User: The target is antibiotic biosynthesis monooxygenase from Rugamonas.

Target sequence: MLLIANLHSHPHTADEVAATLCALAVTSRAEPGCLSYTVHRRRDQPDVFVVCELYRDQAACDAHLASPPLRQALARFETLLSAPPAIQMCDTISMPSPL

Starting antibody Fv: VH: EVQLVESGGGLVQPGRSLRLSCAASGFNLGFSDEHWVRQAPGKGLEWVSGIDALLGDTGYADSVKGRFIISRDNAKNSLHLQMNSLRVEDTALYYCAKETFVPDPDDPDEFYEFIDVWGQGTTVTVSS VL: QSVLTQPPSVSGAPGQRVTISCTGSSSDIDDGDSVHWYQQLPGTAPKLLIYDNNHRPSGVPDRFSGSKSGTSASLAITGLQAEDEADYYCQSSDDSLNELVFGGGTRLTVL

Backbone model:
Amino acid sequence: MLLIANLHSHPHTADEVAATLCALAVTSRAEPGCLSYTVHRRRDQPDVFVVCELYRDQAACDAHLASPPLRQALARFETLLSAPPAIQMCDTISMPSPL
Amino acid sequence: EVQLVESGGGLVQPGRSLRLSCAASGFNLGFSDEHWVRQAPGKGLEWVSGIDALLGDTGYADSVKGRFIISRDNAKNSLHLQMNSLRVEDTALYYCAKETFVPDPDDPDEFYEFIDVWGQGTTVTVSS
Amino acid sequence: QSVLTQPPSVSGAPGQRVTISCTGSSSDIDDGDSVHWYQQLPGTAPKLLIYDNNHRPSGVPDRFSGSKSGTSASLAITGLQAEDEADYYCQSSDDSLNELVFGGGTRLTVL
């Protein structure tokens, strides 16, 4: 399953958000049910970030959202972001890539 | 200044509905869990409903399940409680409350969660 | 429905020490659960007094302290002052649930 998160920093906090997301990516990729975790910065608006996350199932996604590294990042985001992350939860409907 | 301000209380007959609102200022809702907590006249605090950070998963006390609906509107920075099929025992002062996270300064994998901000409450009276 | 048990009232003279107990079942208070304490002065909203068993937020005097052992938690108030006259509530927290559980409350009277 895919989770897409959109984050909007304040103009002066963008680099701190980027660093926080990159650190979170390292810990998230180590989670047993995390298949992929990639952090992107929009070219046209560098204070906007897109995170693409793939989880094996809903339980793996739930475990990530309850994890200490995520909750600690979320606490930092309260002052660093202009609004809470916008989250989209998606099912994969195309044939899975072999391997 | 960090504030929560409740509104929408009033006098209503049993079986009717009310919608409570909680406006947040000085911070944005949705980064931590938020709750409705009520206090009947002369009684203690009773948890009513909660909504978690990010995805907005909800929880309800048994006494209100199926009748009350909590929601969060991030665009308006407000928390809501739709109260349907009201009963006399729902008469109370209703508080909006916000949790926070505080990391342990000595252990980066430990944090503390607790309610740190309360509103002043809005009164709901259910009487025939 | 779960509830934490507190004595309905306690009293003490100025300068004395009082304690307020908070007892639950193992599903409400155990080794992994955190207990928080709130003070509610007459006519006001609750205010956080102690979080996560024994931590004091900034601005809370050090004469307030908390502890937890097994299924029981305790709030201690030393050097009792007239302004400590209030209602006190414990609340359990469980990381795996959206649910909060409050104690029934304890009215502290300063004699």

Every structure and outcome here is a computed prediction, with no lab measurement behind it.

Numbering each chain sequentially, the first design is heavy-chain Asn28→Ile + Phe111→Tyr. Asn28 hydrogen-bonds to the backbone of target Ser82, and Phe111 rests against target Pro68 and Arg71. Might this variant be expected to bind more poorly?

Expert: No; binding should be similar, so the parent sequence stays. Ile28 trades the hydrogen bond for contact with target Ser82 and Pro84, while Tyr111 keeps only Pro68.

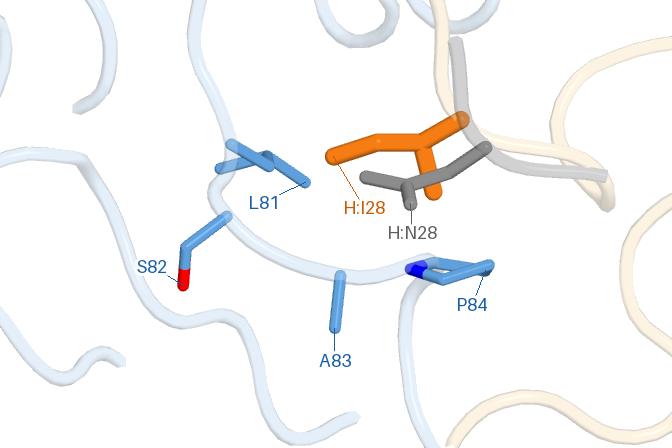
Heavy-chain Asn28→Ile beside target Ser82 and Pro84, with the old side chain gray, the new one orange and target residues blue. Each close-up shows one of several predicted models, with close polar atoms joined by dashes; the description keeps to bonds found in a majority of the models.

User: In which direction does heavy-chain Phe111→Met, replacing the CDR-H3 ring against target Pro68 and Arg71, push predicted binding?

Expert: Nowhere; it stays about level, and the mutation is not kept. Methionine touches target Gln72 instead, which suggests the ring is dispensable.

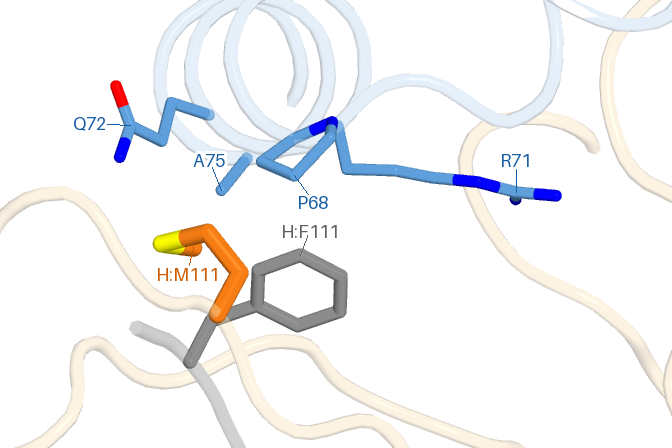
Heavy-chain Phe111→Met with target Pro68, Arg71 and Gln72.

User: Next is heavy-chain Asp57→Arg + Phe111→Tyr. Asp57, in CDR-H2, has no steady contact, while Phe111 meets target Pro68 and Arg71. True or false: predicted binding falls below that of the parent sequence.

Expert: False; it should bind better, and this becomes the parent sequence. Arg57 forms a salt bridge with target Asp62, and Tyr111 touches target Pro68 and hydrogen-bonds to Gln72. Swapping a negative charge for a positive one near an aspartate plausibly helps, though this design alone cannot assign credit.

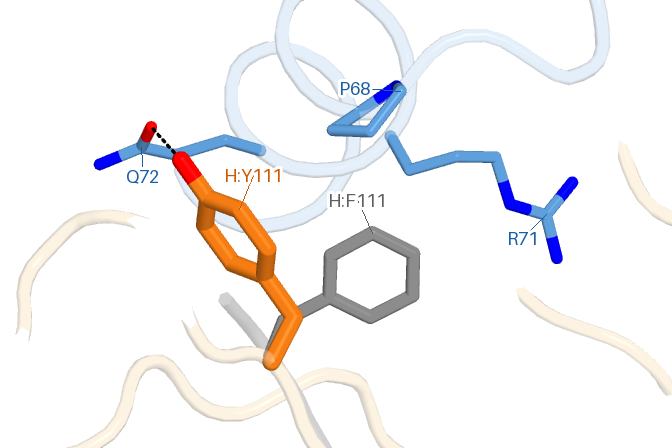
Heavy-chain Phe111→Tyr with target Pro68, Arg71 and Gln72.

User: Where does heavy-chain Gly30→Val + Arg57→His stand in predicted binding? Gly30, in CDR-H1, grazes target Pro84, and Arg57 pairs with target Asp62.

Expert: Far behind the parent sequence. Val30 presses on Pro84, and His57 touches Asp62 without a salt bridge. Heavy-chain Phe31 also loses target Ala83 and Pro84, and heavy-chain Leu54 loses Pro85. Crowding, the missing charge pair or both could be responsible.

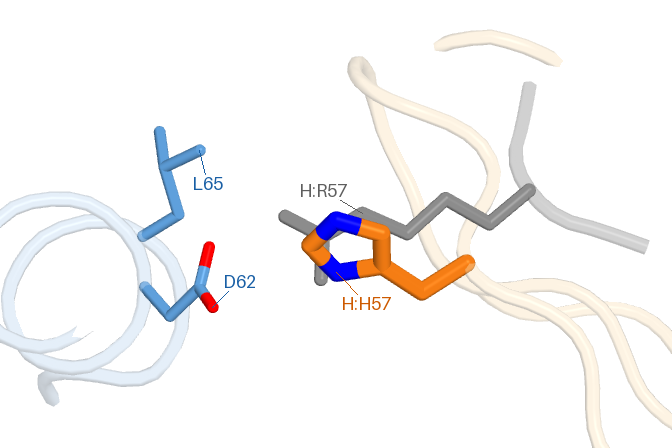
Heavy-chain Arg57→His with target Asp62 and Leu65.

User: Heavy-chain Tyr111→Phe reverts the residue that touches target Pro68 and hydrogen-bonds to Gln72. Might poorer binding be expected?

Expert: No; binding should be similar. Phe111 touches only Pro68, so the hydrogen bond appears to add little. This design differs from the start only by heavy-chain Arg57, which points to arginine as the source of the earlier gain. The parent sequence keeps Tyr111.

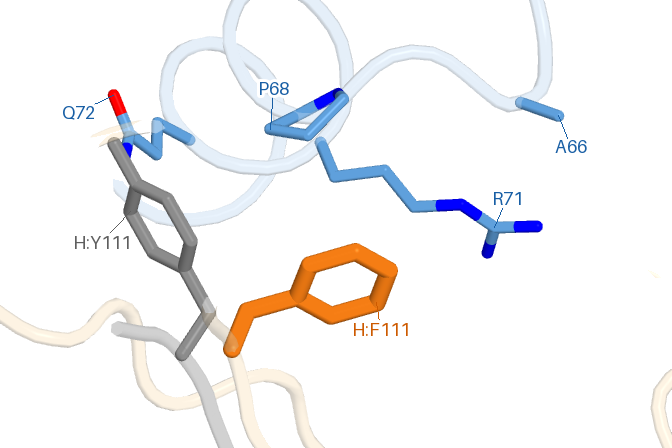
Heavy-chain Tyr111→Phe with target Pro68, Arg71 and Gln72.

User: Heavy-chain Val102→Leu changes a CDR-H3 residue with no steady target contact. Which way does it push predicted binding?

Expert: Neither way, so valine stays. Leucine finds no lasting partner either. Target Gln72 exchanges its hydrogen bond with heavy-chain Tyr111 for one with the backbone of heavy-chain Pro108, apparently an even trade.

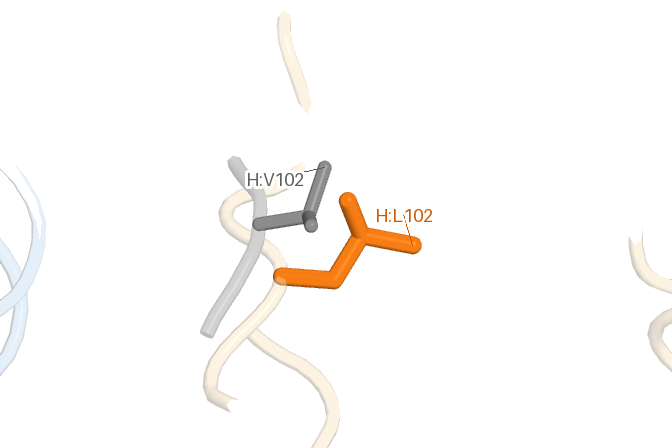
Heavy-chain Val102→Leu, with no target residue close enough to draw.

User: Consider heavy-chain Phe31→Tyr + Ala53→His. Phe31 nestles among target Phe77, Glu78, Leu81, Ala83, Pro84 and Pro85, while Ala53 brushes Arg71. True or false: this should bind less well than the parent sequence.

Expert: True, it is predicted to bind less well and is dropped. Tyr31 hydrogen-bonds to the backbone of target Ala83 and gains Leu74 but loses Leu81. His53 hydrogen-bonds to the backbone of target Leu65 and touches Arg71 and Leu74. Meanwhile, the salt bridge from heavy-chain Lys98 to target Glu78 disappears. Fitting larger, more polar side chains may cost more than their new bonds return.

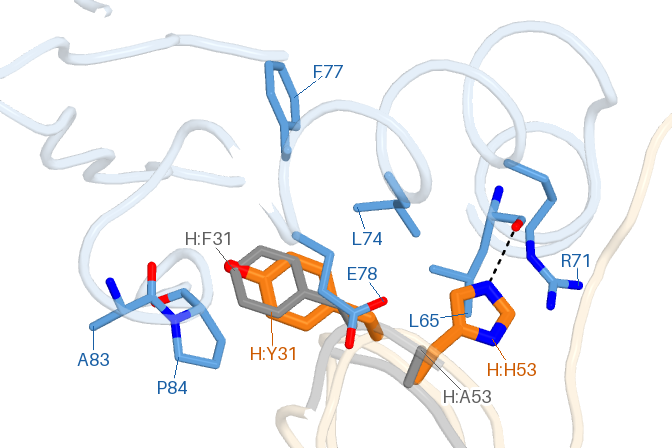
Heavy-chain Phe31→Tyr + Ala53→His with target Leu65, Arg71, Phe77 and Ala83.

User: Heavy-chain Gly30→Arg + Phe31→Ser replaces the glycine skimming target Pro84 and the ring lying among Phe77, Leu81 and Pro85. Where does its predicted binding stand?

Expert: Far behind the parent sequence. No reliable bound arrangement emerges, so new contacts cannot be described. Serine probably leaves the hydrophobic patch unfilled, and arginine may not fit, but their effects cannot be separated.

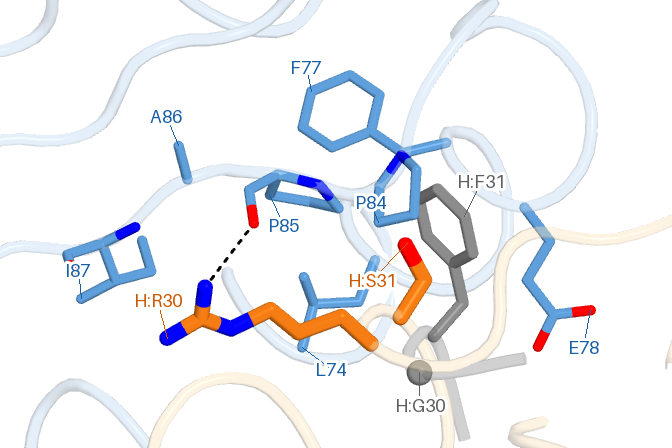
Heavy-chain Gly30→Arg + Phe31→Ser with target Phe77, Glu78, Pro84 and Pro85.

User: In heavy-chain Phe31→Tyr + Phe101→Lys, the first ring comes from that same patch and the second, in CDR-H3, leans on target Arg71. Might this be expected to bind more poorly?

Expert: Yes, much poorer binding is expected. Tyr31 again bonds to the backbone of target Ala83 and loses Leu81, while Lys101 hardly reaches target Arg71 and Ala75. Heavy-chain Lys98 loses its salt bridge, and heavy-chain Tyr111 loses target Pro68 and its bond to Gln72. Repulsion between lysine and Arg71 may contribute.

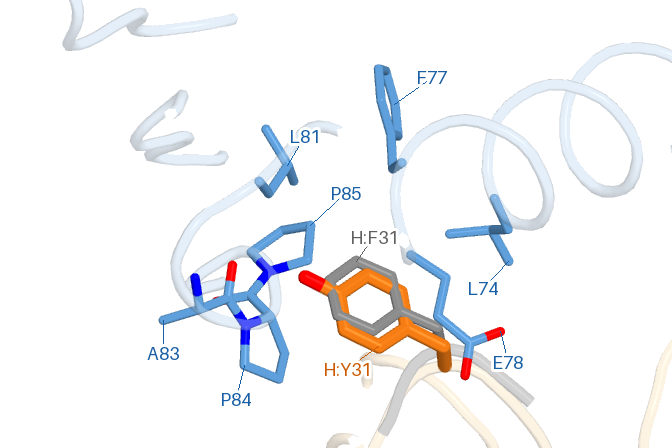
Heavy-chain Phe31→Tyr with target Phe77, Leu81, Ala83 and Pro84.

User: In which direction does heavy-chain Gly30→Met alone push predicted binding, given glycine's faint contact with target Pro84?

Expert: Sharply downward. Methionine lies against target Pro84 and Pro85, but heavy-chain Phe31 loses target Ala83, heavy-chain framework Asn74 loses Pro84, and heavy-chain Lys98 loses its bridge to Glu78. A side chain here seems to disturb how neighbouring residues sit, or the loop may need glycine's backbone freedom.

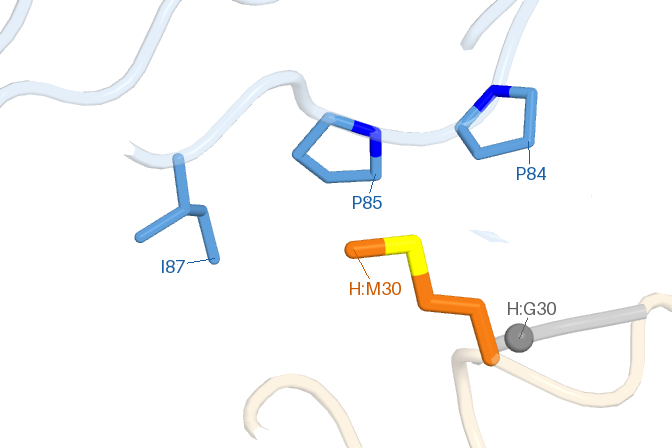
Heavy-chain Gly30→Met with target Pro84, Pro85 and Ile87.

User: Heavy-chain Asn28→Tyr + Lys98→Tyr replaces the hydrogen-bond partner of target Ser82 and the salt-bridge partner of target Glu78. True or false: predicted binding no longer matches the parent sequence.

Expert: True, it should bind less well. Tyr28 merely rests on Ser82, and Tyr98 offers Glu78 a neutral hydrogen bond. Losing the charge pair is a plausible cause, although neither mutation is isolated.

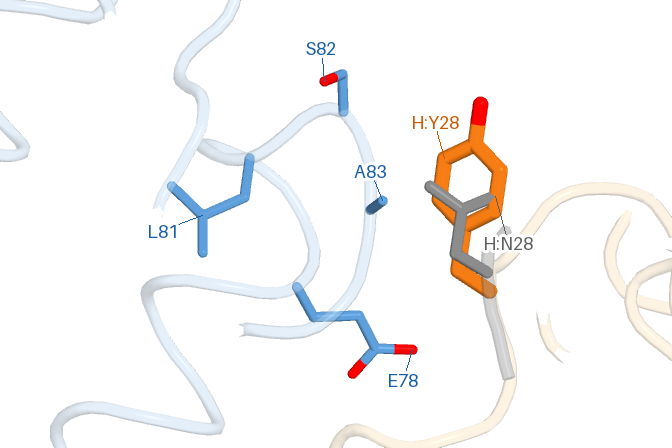
Heavy-chain Asn28→Tyr with target Leu81, Ser82 and Ala83.

User: Heavy-chain Leu55→Trp enlarges a CDR-H2 residue seated against target Leu65, Ile87 and Met89. Where does that leave predicted binding?

Expert: Far behind the parent sequence. Tryptophan keeps target Leu65 and Met89 and reaches Leu3 and Cys61, but gives up Ile87. Both side chains are hydrophobic, so the likely problem is shape: the broad, rigid ring may fit less neatly than leucine.

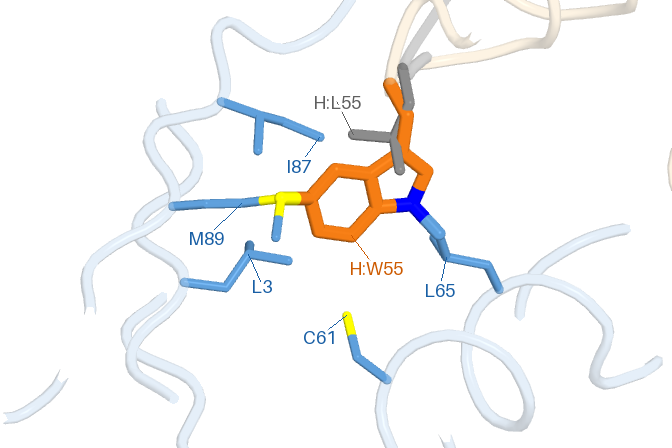
Heavy-chain Leu55→Trp with target Leu3, Cys61, Leu65, Ile87 and Met89.

User: Heavy-chain Phe101→Ile removes the ring leaning on target Arg71. Might this variant be expected to bind more poorly?

Expert: No; it should bind better, and it becomes the parent sequence. Isoleucine contacts target Leu74 and Ala75 as well as Arg71, suggesting that a compact, branched side chain fits this helix more closely. Target Gln72 also leaves heavy-chain Tyr111, touching heavy-chain Pro103 and hydrogen-bonding to the backbones of heavy-chain Pro108 and Glu110.

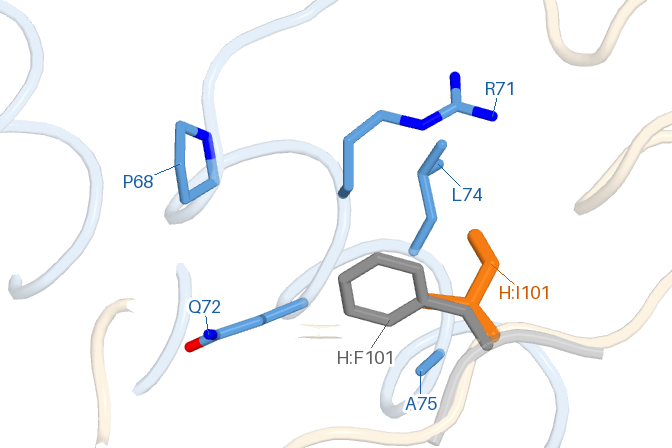
Heavy-chain Phe101→Ile with target Arg71, Gln72, Leu74 and Ala75.

User: Heavy-chain Phe31→Val shrinks the residue spanning the patch from target Phe77 to Pro85. Which way does predicted binding move?

Expert: Downward, so phenylalanine stays. Valine touches target Leu74, Glu78 and Pro85 but misses Phe77, Leu81, Ala83 and Pro84, and heavy-chain Leu55 loses target Ile87. Although nonpolar, valine seems too short to fill the site.

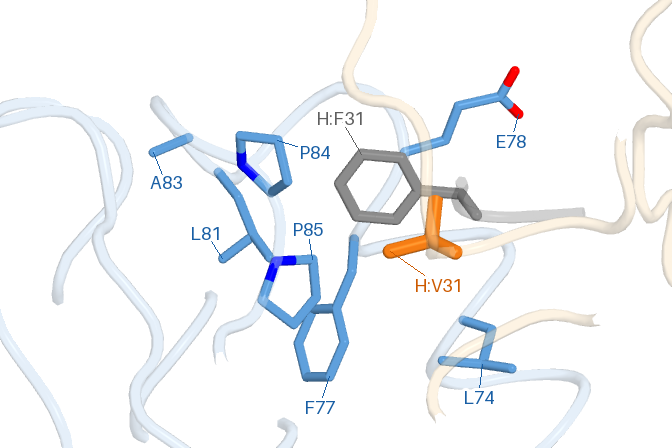
Heavy-chain Phe31→Val with target Leu74, Phe77, Glu78 and Pro85.

User: Heavy-chain Pro108→Thr changes a CDR-H3 residue whose backbone hydrogen-bonds to target Gln72. True or false: this should bind less well than the parent sequence.

Expert: False; it should bind about as well, and proline is retained. Threonine makes the same backbone bond, which probably explains why the side chain matters little.

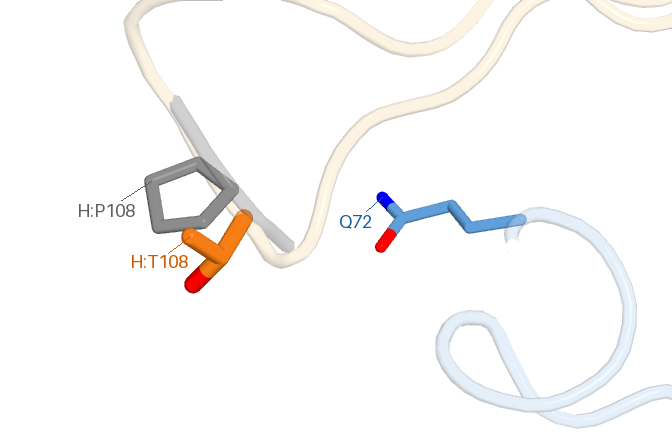
Heavy-chain Pro108→Thr with target Gln72.

User: Where does heavy-chain Leu29→Phe + Phe31→Tyr stand in predicted binding? Leu29 only skims target Pro84, while Phe31 fills the patch around Phe77 and Pro85.

Expert: Far behind the parent sequence. Phe29 still scarcely meets Pro84, and Tyr31 bonds to the backbone of target Ala83 but loses Pro85. Heavy-chain Asn74 and Pro103 lose target Pro84 and Gln72, respectively. Extra bulk may reshape CDR-H1. Each design carrying Tyr31 fares worse, but always with a second mutation, so tyrosine is only a suspect.

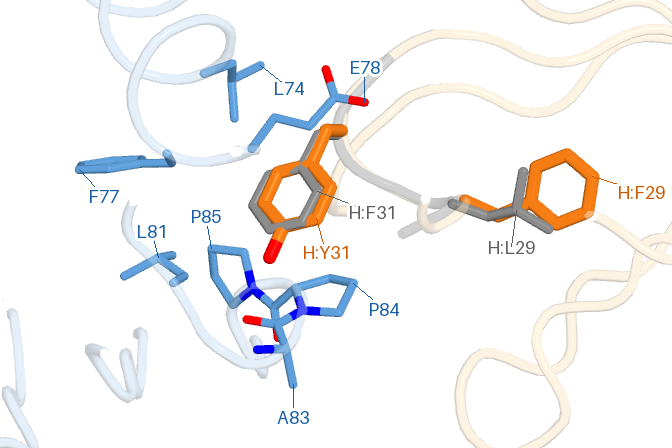
Heavy-chain Leu29→Phe + Phe31→Tyr with target Phe77, Ala83, Pro84 and Pro85.

User: Heavy-chain Gly30→Pro replaces the glycine that lightly touches target Pro84. Might poorer binding be expected?

Expert: Yes, much poorer binding is expected. Proline sits against target Pro84 and Pro85, but heavy-chain Asn28 loses its bond to target Ser82, heavy-chain Phe31 loses Ala83, and heavy-chain Ile101 loses Leu74. As with methionine, added bulk or a more restricted backbone probably unsettles the loop.

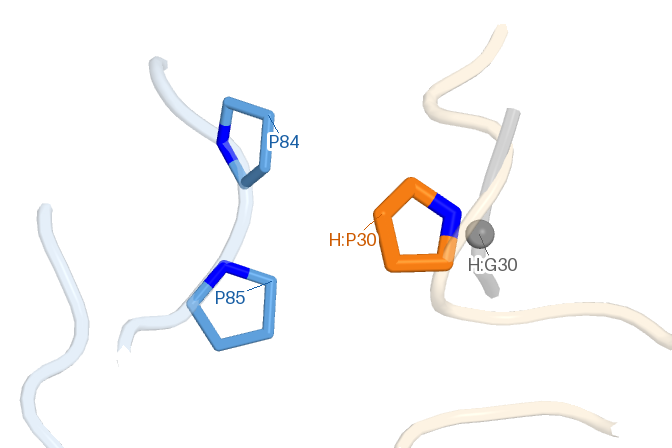
Heavy-chain Gly30→Pro with target Pro84 and Pro85.

User: Which design is best overall?

Expert: The one with heavy-chain Asp57→Arg + Phe101→Ile + Phe111→Tyr and an unchanged light-chain sequence. It is predicted to bind far better than the start, with a confidently modelled interface.

Final sequence: VH: EVQLVESGGGLVQPGRSLRLSCAASGFNLGFSDEHWVRQAPGKGLEWVSGIDALLGRTGYADSVKGRFIISRDNAKNSLHLQMNSLRVEDTALYYCAKETIVPDPDDPDEYYEFIDVWGQGTTVTVSS VL: QSVLTQPPSVSGAPGQRVTISCTGSSSDIDDGDSVHWYQQLPGTAPKLLIYDNNHRPSGVPDRFSGSKSGTSASLAITGLQAEDEADYYCQSSDDSLNELVFGGGTRLTVL

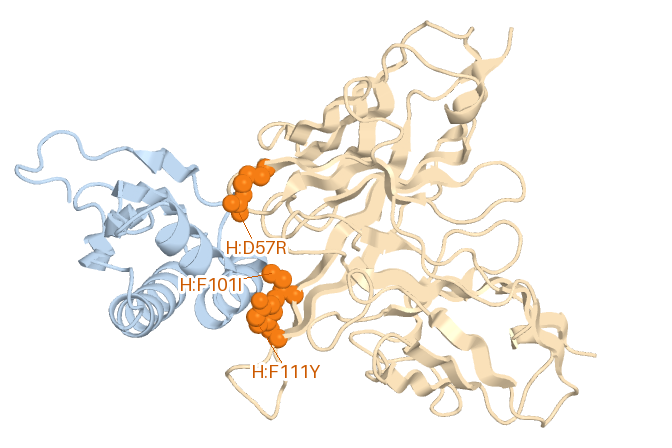
The whole final complex, with the target pale blue, the binder pale orange and the side chains that differ from the start as orange spheres.

User: What does this target want from a binder?

Expert: The predictions favor closely fitted hydrophobic side chains. Heavy-chain Phe31 fills the patch between target Phe77 and Pro85, heavy-chain Leu54 and Leu55 cover target Leu65, Leu74, Pro85, Ile87 and Met89, and heavy-chain Ile101 fits the helix at target Arg71, Leu74 and Ala75.

Around these, they favor complementary charges: heavy-chain Arg57 for target Asp62, heavy-chain Lys98 for target Glu78, and heavy-chain Asp33 and Glu113 for target Arg71. Of these, only Arg57 has its contribution isolated. Heavy-chain positions 102, 108 and 111 tolerate the substitutions tried.

The predictions also favor keeping heavy-chain Gly30, since every design replacing it falls far behind. They disfavor valine at heavy-chain 31 and tryptophan at 55 and, less certainly, tyrosine or serine at 31, lysine at 101 and the loss of Lys98. Above all, they argue against adding bulk that gains a local contact while dislodging established ones.